# Fitting an antibody to a mixed surface on Protein C10

This site on Protein C10, from Chironomini, mixes aromatic and aliphatic side chains with charges of both signs. An antibody Fv must cover the greasy patches without stranding nearby charged groups away from water. All structures and outcomes here are computed from models of the interface, not measured.

Target sequence: MSHSINLETTRSILIDILKAITLPENSKRINDAKSASGKETIKFFQNVFPIVMEIQMQVVTKYGFAGREGLVLYEQLVREFENTDQEIARLREQIRQNYLPPMSSGSSPDILI

Starting Fv: VH: EVQLVESGGGLVQPGGSLRLSCAASGFTIYFYAMHWVRQAPGKGLEWVGWIAIEIGFTDYADSVKGRFTISADTSKNTAYLQMNSLRAEDTAVYYCARADKDDWYWGQGTLVTVSS VL: DIQMTQSPSSLSASVGDRVTITCRASQDIGSLLAWYQQKPGKAPKLLIYSDGSLGSGVPSRFSGSGSGTDFTLTISSLQPEDFATYYCQQDYSSPLTFGQGTKVEIK

Co-folded model of the target and the binder:
Amino acid sequence: MSHSINLETTRSILIDILKAITLPENSKRINDAKSASGKETIKFFQNVFPIVMEIQMQVVTKYGFAGREGLVLYEQLVREFENTDQEIARLREQIRQNYLPPMSSGSSPDILI
Amino acid sequence: EVQLVESGGGLVQPGGSLRLSCAASGFTIYFYAMHWVRQAPGKGLEWVGWIAIEIGFTDYADSVKGRFTISADTSKNTAYLQMNSLRAEDTAVYYCARADKDDWYWGQGTLVTVSS
Amino acid sequence: DIQMTQSPSSLSASVGDRVTITCRASQDIGSLLAWYQQKPGKAPKLLIYSDGSLGSGVPSRFSGSGSGTDFTLTISSLQPEDFATYYCQQDYSSPLTFGQGTKVEIK
């Protein structure tokens, strides 16, 4: 069922996302958005994050996670493995480094997922 | 369709606290930048702050930093503005907004009145 | 903080007129400026975003121009529904700041 995945499949999806990010077309889109954002955290997030999310959605669709709702489900499942598997955590951090701003300000928000 | 509904405004005394809610529908707030913007009666717009939920970042205007806190509950698809140590100059209609690269979606606002 | 100064603070015009509103930034912001329309009792609506692009559903009579520090919103042929207050906003650096607004009144 598309809302249940195992550890091996989760690892494969994360690797496919990293491969997709490094494709020349996608890498150019990401780098151009970063350059247009300067060092402003808000602009960086608003420009770069949607591109990486689109790439992720395209990959996870092949595994049965369609659209933004599918990406939300995928992320929830990945977080369960991320808590108990160091390689999953490392792969996910590598993906997030593509859209995390270099600067941080304010306090950590109280976010319930 | 995208909708944002602010609630929680009202009359509060100086020094008091109030929490505003921004309930979203038609999209999940987890993947978006959410902003708070306020407008004092008869005055212009003032940016209050923002939250980017997925990356865990917030930032605030200097006028509210240390007194206001933005948070979210993704299971309720709702963002919050906690306002503490309220002052008369915080009296305003408070809007929440989802900001996309190409478009901005605003709620209808909720009025906060800070008066003795 | 980047200050945004709009001119004029208010104007009156007739239906069909060409209306021009200016916005000046206190420092170079490139083309990272947005324009909003706000009608009484309503939330702001995005008109123009970076590079002069029209917001969703915005009529082609609205246009934005400028870069650096001087920006212009133009309404080529004013319509009755364009009675509103207009704000510019820079999205170049935090904190995001707005101009003080320009009220457009229909004669």

Numbering is sequential along each chain. Heavy-chain and light-chain residues belong to the binder.

## 1. Heavy-chain I53Y, I55Y and F57I

In this CDR-H2 segment, Ile53 touches target Ile111, Ile55 meets target Phe45, Tyr99, Leu100 and Pro101, and Phe57 meets target Thr41 and Ser104. The candidate's predicted affinity is far below that of the starting design. No reliable pose emerges, and no single replacement can be blamed.

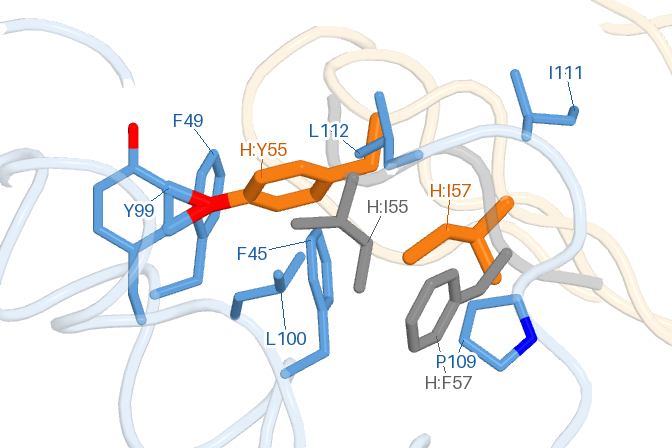
Heavy-chain I55Y and F57I near target Phe45, Tyr99 and Leu100, with old side chains gray, new ones orange and target residues blue. Each close-up shows one of several predicted models, with close polar atoms joined by dashes; the description keeps to bonds found in a majority of the models.

## 2. Light-chain S93T

Ser93, in CDR-L3, rests against target Glu40. All told, the S93T variant is predicted to bind no differently. Threonine only grazes Glu40, suggesting that this contact contributes little.

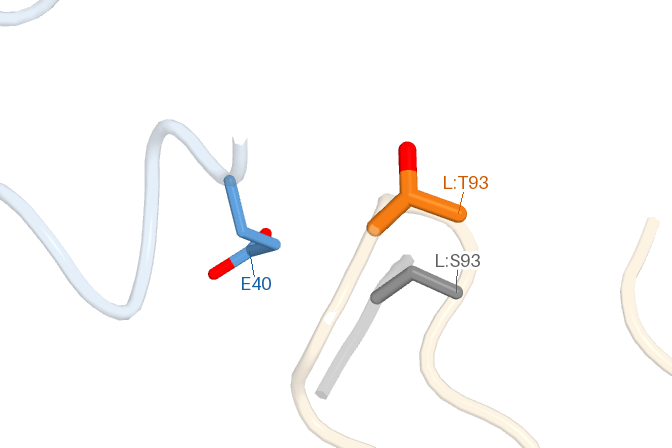
Light-chain S93T beside target Glu40.

## 3. Light-chain L32Y, Y92W and S94Y

Leu32, in CDR-L1, contacts target Lys43. Tyr92 grazes target Glu40, to which Ser94's backbone hydrogen-bonds. Following these replacements, the complex shows severely impaired predicted binding. The pose is uncertain, though three larger side chains might crowd this edge.

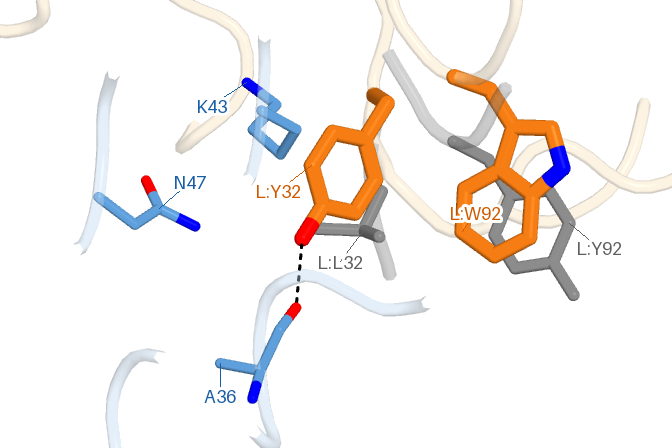
Light-chain L32Y and Y92W near target Ala36, Lys43 and Asn47.

## 4. Heavy-chain I55L

Ile55 sits among target Phe45, Tyr99, Leu100 and Pro101. Variant I55L has predicted affinity similar to the best design so far. Leucine keeps all four partners, as suits an equally sized hydrocarbon, while polar contacts rearrange elsewhere.

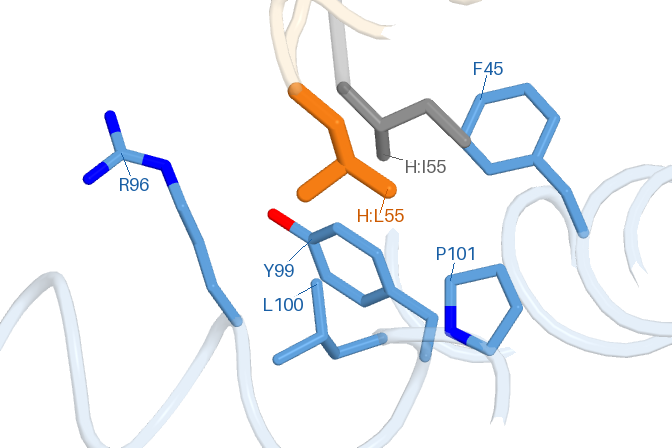
Heavy-chain I55L among target Phe45, Tyr99, Leu100 and Pro101.

## 5. Heavy-chain F31L, W50Y and T58N

Phe31, in CDR-H1, covers target Phe49, Met53, Leu71 and Val72. Trp50 covers target Thr41, Ile42 and Phe45, while Thr58 touches target Pro109 and hydrogen-bonds to the Ser107 backbone. Overall, this candidate is expected to bind about equally well. All three positions lose contacts, but the pose shifts and new packing elsewhere may compensate.

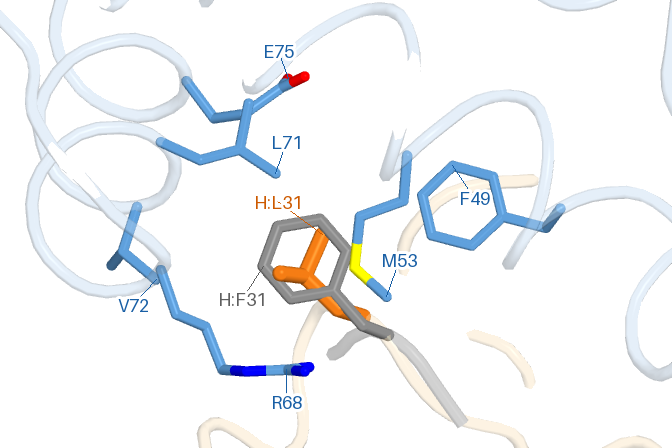
Heavy-chain F31L near target Phe49, Met53, Leu71 and Val72.

## 6. Light-chain S94T

Ser94 hydrogen-bonds through its backbone to target Glu40. Following S94T, modelled binding is impaired. Without a dependable pose, contacts cannot explain the loss.

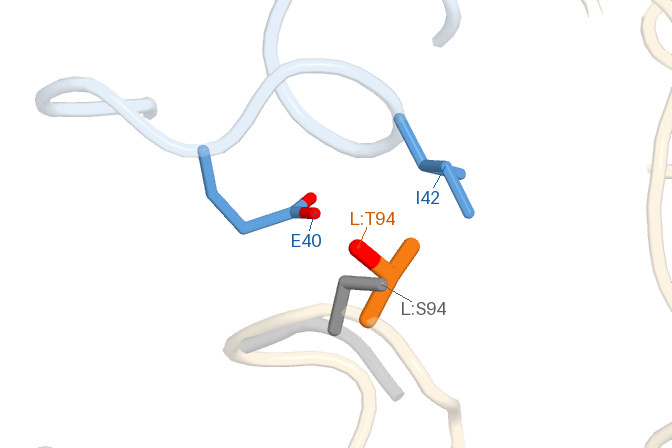
Light-chain S94T near target Glu40 and Ile42.

## 7. Heavy-chain E54Y

Glu54 salt-bridges target Arg92 and Arg96, hydrogen-bonds to Tyr99 and touches Phe49, but lies near the target's like-charged Glu75. Variant E54Y has lower predicted affinity than the best design so far. Tyrosine keeps the aromatic packing and hydrogen-bonds to Glu75, yet forfeits both salt bridges, which probably outweigh the relieved repulsion.

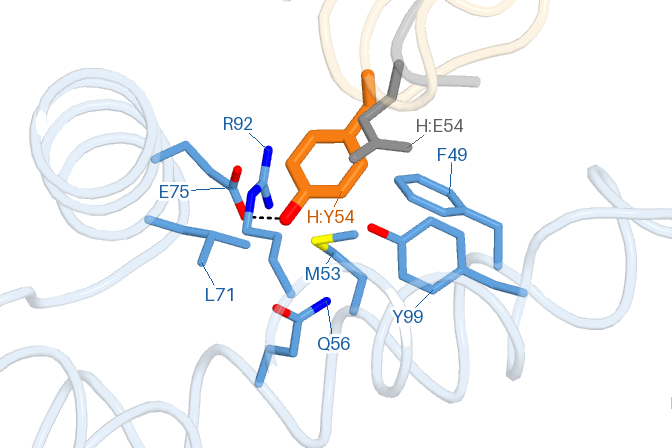
Heavy-chain E54Y near target Phe49, Glu75, Arg92 and Tyr99.

## 8. Light-chain L32D

Leu32 lies against target Lys43. All told, the L32D variant is predicted to bind more strongly and becomes the best design so far. Aspartate retains the contact and adds a salt bridge, likely helping by pairing with a charge that leucine cannot satisfy.

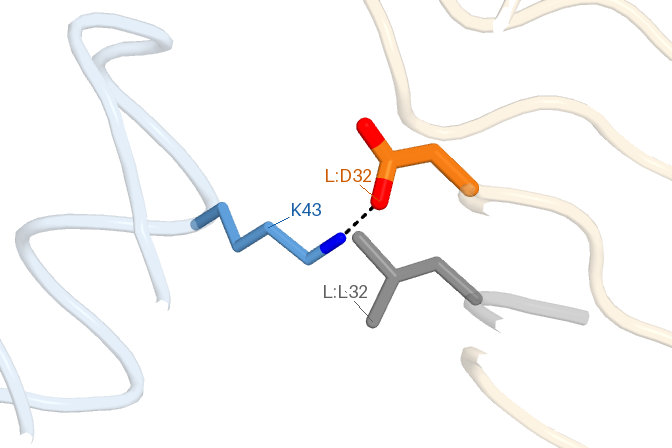
Light-chain L32D beside target Lys43.

## 9. Light-chain S94L

Ser94 now only brushes target Glu40. Following S94L, the complex shows improved predicted binding, and the replacement is kept. Leucine reaches target Ile42, and this hydrophobic contact plausibly helps, although heavy-chain His35 loses its hold on target Ile42 and Gln46.

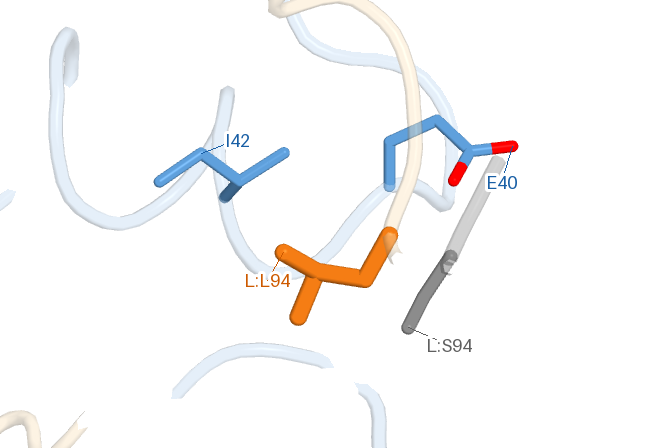
Light-chain S94L near target Glu40 and Ile42.

## 10. Heavy-chain Y30I and I53L, light-chain Y92D

Heavy-chain Tyr30 hydrogen-bonds to target Glu75 and Arg79, and heavy-chain Ile53 touches target Ile111. Light-chain Tyr92 skims target Glu40, Ile42 and Lys43. Predicted affinity is far lower than for the best design so far. Leu53 keeps its contact, but Ile30 cannot make the hydrogen bonds and Asp92 finds no salt bridge. Uncompensated polar losses may contribute.

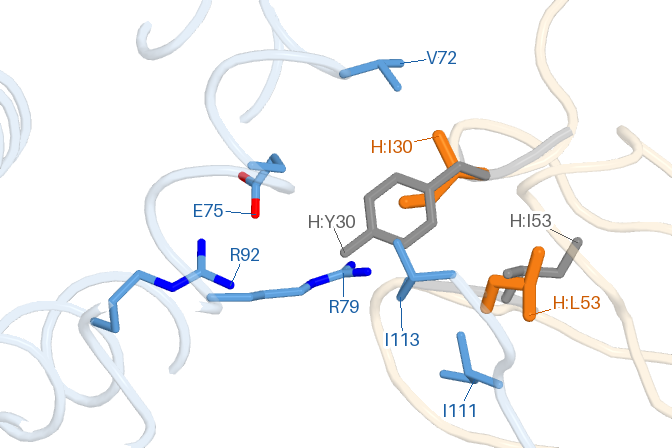
Heavy-chain Y30I and I53L near target Glu75, Arg79 and Ile111.

## 11. Heavy-chain I55F

Ile55 now contacts target Phe45, Phe49, Tyr99, Leu100 and Pro101. Overall, the I55F variant is expected to bind much more weakly. The ring loses Pro101, and neighboring heavy-chain Glu54 loses its salt bridge and backbone hydrogen bond to target Arg96. In this pose, the extra bulk may displace the loop.

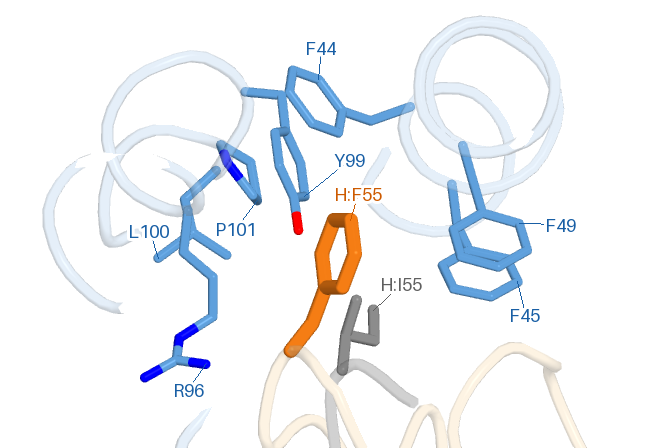
Heavy-chain I55F near target Phe45, Phe49, Arg96 and Tyr99.

## 12. Heavy-chain I55F and D100E, light-chain D91L

Heavy-chain Ile55 occupies the same hydrophobic patch, and Asp100, in CDR-H3, grazes target Gln46. Light-chain Asp91 holds target Lys43 by a salt bridge and a backbone hydrogen bond. Following these replacements, modelled binding improves, and all three carry forward.

The pose shifts. Phe55 nestles among target Phe44, Phe45, Val48, Phe49 and Tyr99, the longer Glu100 touches Phe49 and salt-bridges target Arg68, and Leu91's backbone hydrogen-bonds to Gln46. Since I55F alone fares poorly, its companions probably permit a pose that accommodates the ring.

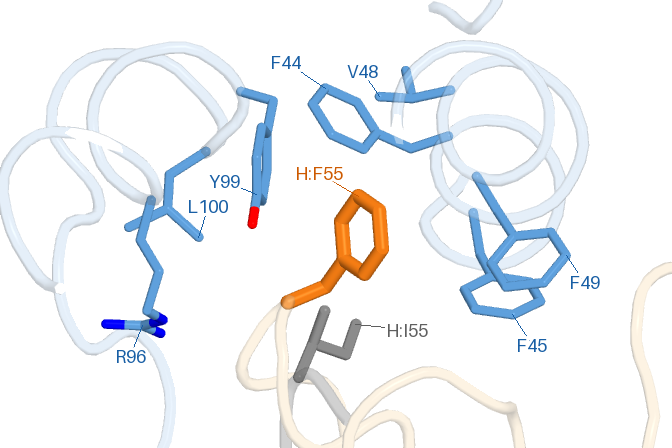
Heavy-chain I55F among target Phe44, Phe45, Val48, Phe49 and Tyr99.

## 13. Heavy-chain I51A and F55Y, light-chain L91M

Heavy-chain Ile51 touches target Ile111, heavy-chain Phe55 fills the aromatic cluster, and light-chain Leu91's backbone bonds to target Gln46. Predicted affinity falls far below the best design so far. Ala51 and Met91 make only glancing contacts, and Tyr55 retains just target Phe45. Its hydroxyl may suit the cluster poorly, but the effects are inseparable.

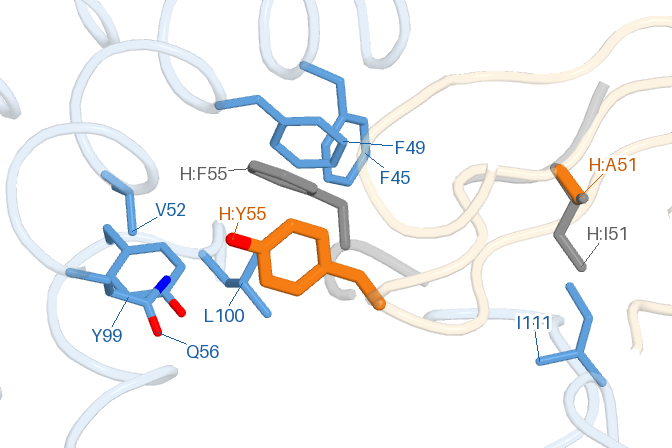
Heavy-chain F55Y and I51A near target Phe45, Phe49, Tyr99 and Ile111.

## 14. Light-chain Y92D

Tyr92 now leans on target Lys43. All told, the Y92D variant is predicted to bind more weakly. Aspartate salt-bridges Lys43, but heavy-chain Tyr32, Ile51 and Phe55 lose target Phe49, Ile111 and Phe44, respectively. The ion pair apparently does not repay the lost packing.

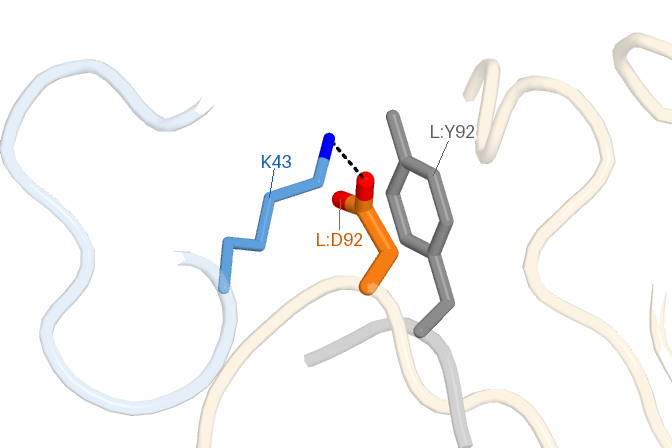
Light-chain Y92D beside target Lys43.

## 15. Heavy-chain I53V

Ile53 now only skirts target Ile111. Following I53V, the complex shows impaired predicted binding. The shorter valine has no lasting target contact, and neighboring heavy-chain Ile51 also loses Ile111, so isoleucine may help position the loop.

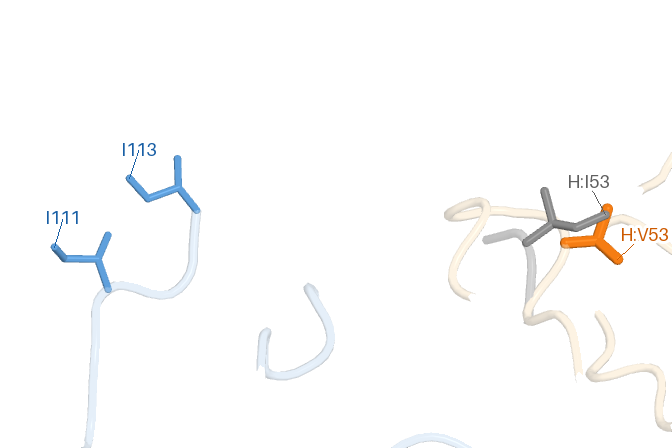
Heavy-chain I53V near target Ile111 and Ile113.

## 16. Heavy-chain Y30I and A99G, light-chain Y92D

Heavy-chain Tyr30 lies against target Glu75 and Arg92, heavy-chain Ala99 grazes target Phe45, and light-chain Tyr92 touches target Lys43. Predicted affinity is higher than for the best design so far, and all three replacements are kept.

Ile30 and heavy-chain Thr28 settle against target Arg79, Gly99 still grazes Phe45, and Asp92 salt-bridges Lys43, while heavy-chain Glu100 releases target Arg68. Y92D alone is unfavorable, so the gain seems to need one or both heavy-chain replacements, perhaps through reseating CDR-H1.

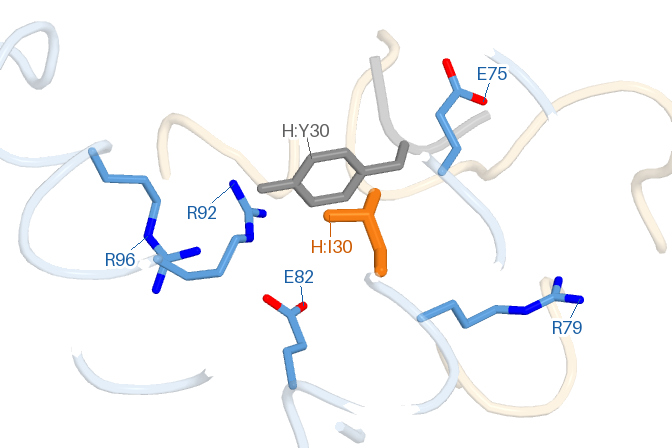
Heavy-chain Y30I near target Glu75, Arg79 and Arg92.

## 17. Heavy-chain F55Y and G99Q, light-chain D92F

Heavy-chain Phe55 contacts target Phe44, Phe45, Val48 and Tyr99, heavy-chain Gly99 brushes Phe45, and light-chain Asp92 pairs with target Lys43. Overall, this candidate is expected to bind much more weakly. Gln99 gains packing against Phe45, but Tyr55 moves to target Phe49 and Leu100, keeping only Tyr99, and Phe92 cannot form the salt bridge. Either loss could contribute.

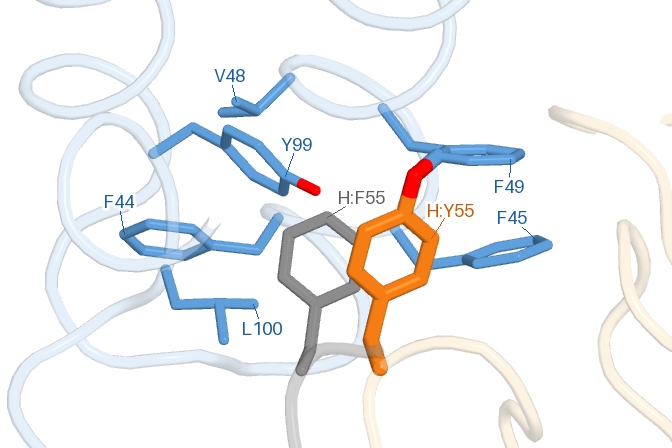
Heavy-chain F55Y near target Phe44, Phe45, Phe49 and Tyr99.

## 18. Heavy-chain I30S, F55M and E100D

Ile30 touches target Arg79, Phe55 sits in the aromatic cluster, and Glu100 lies against target Phe45 and Phe49. Following these replacements, modelled binding is sharply impaired. Ser30 hydrogen-bonds to Arg79, Met55 trades target Val48 for Phe49, and Asp100 loses Phe49. Heavy-chain Thr28 also releases target Glu75 and Arg79, so the cause may be distributed.

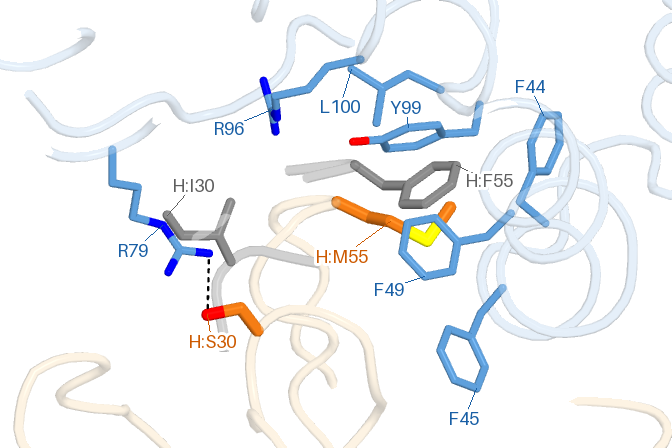
Heavy-chain F55M and I30S near target Phe44, Phe45, Arg79 and Tyr99.

## What this target wants

Candidate 16 is the overall best, with a confidently modelled interface and far stronger predicted binding than the start. It carries heavy-chain Y30I, I55F, A99G and D100E, and light-chain L32D, D91L, Y92D and S94L.

Final Fv: VH: EVQLVESGGGLVQPGGSLRLSCAASGFTIIFYAMHWVRQAPGKGLEWVGWIAIEFGFTDYADSVKGRFTISADTSKNTAYLQMNSLRAEDTAVYYCARGEKDDWYWGQGTLVTVSS VL: DIQMTQSPSSLSASVGDRVTITCRASQDIGSDLAWYQQKPGKAPKLLIYSDGSLGSGVPSRFSGSGSGTDFTLTISSLQPEDFATYYCQQLDSLPLTFGQGTKVEIK

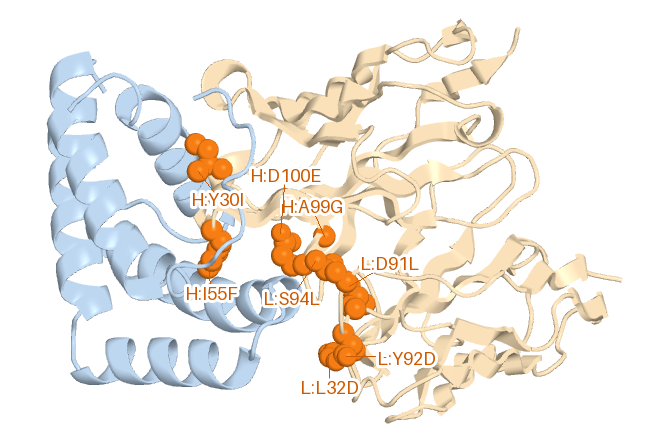
The final complex, with the target pale blue, the binder pale orange and side chains differing from the start as orange spheres.

The predictions favor acidic side chains facing the target's basic ones: heavy-chain Glu54 at Arg92 and Arg96, and light-chain Asp32 at Lys43. They also favor hydrophobic cover, with light-chain Leu94 on target Ile42, heavy-chain Ile53 beside target Ile111, and a nonpolar heavy-chain residue 55 against target Phe45 and Tyr99. Heavy-chain Phe31 and Tyr32 add packing around target Glu75, while framework Ala72 and Thr74 make backbone hydrogen bonds with target Leu112.

Some choices are favored only as sets: heavy-chain Phe55 and Glu100 with light-chain Leu91, and heavy-chain Ile30 and Gly99 with light-chain Asp92. The predictions discourage trading heavy-chain Glu54 for tyrosine, shortening heavy-chain Ile53, placing threonine at light-chain 94, or adding a salt bridge at the expense of packing. Tyrosine at heavy-chain 55 appears only in poorly faring candidates, although it is never tested alone.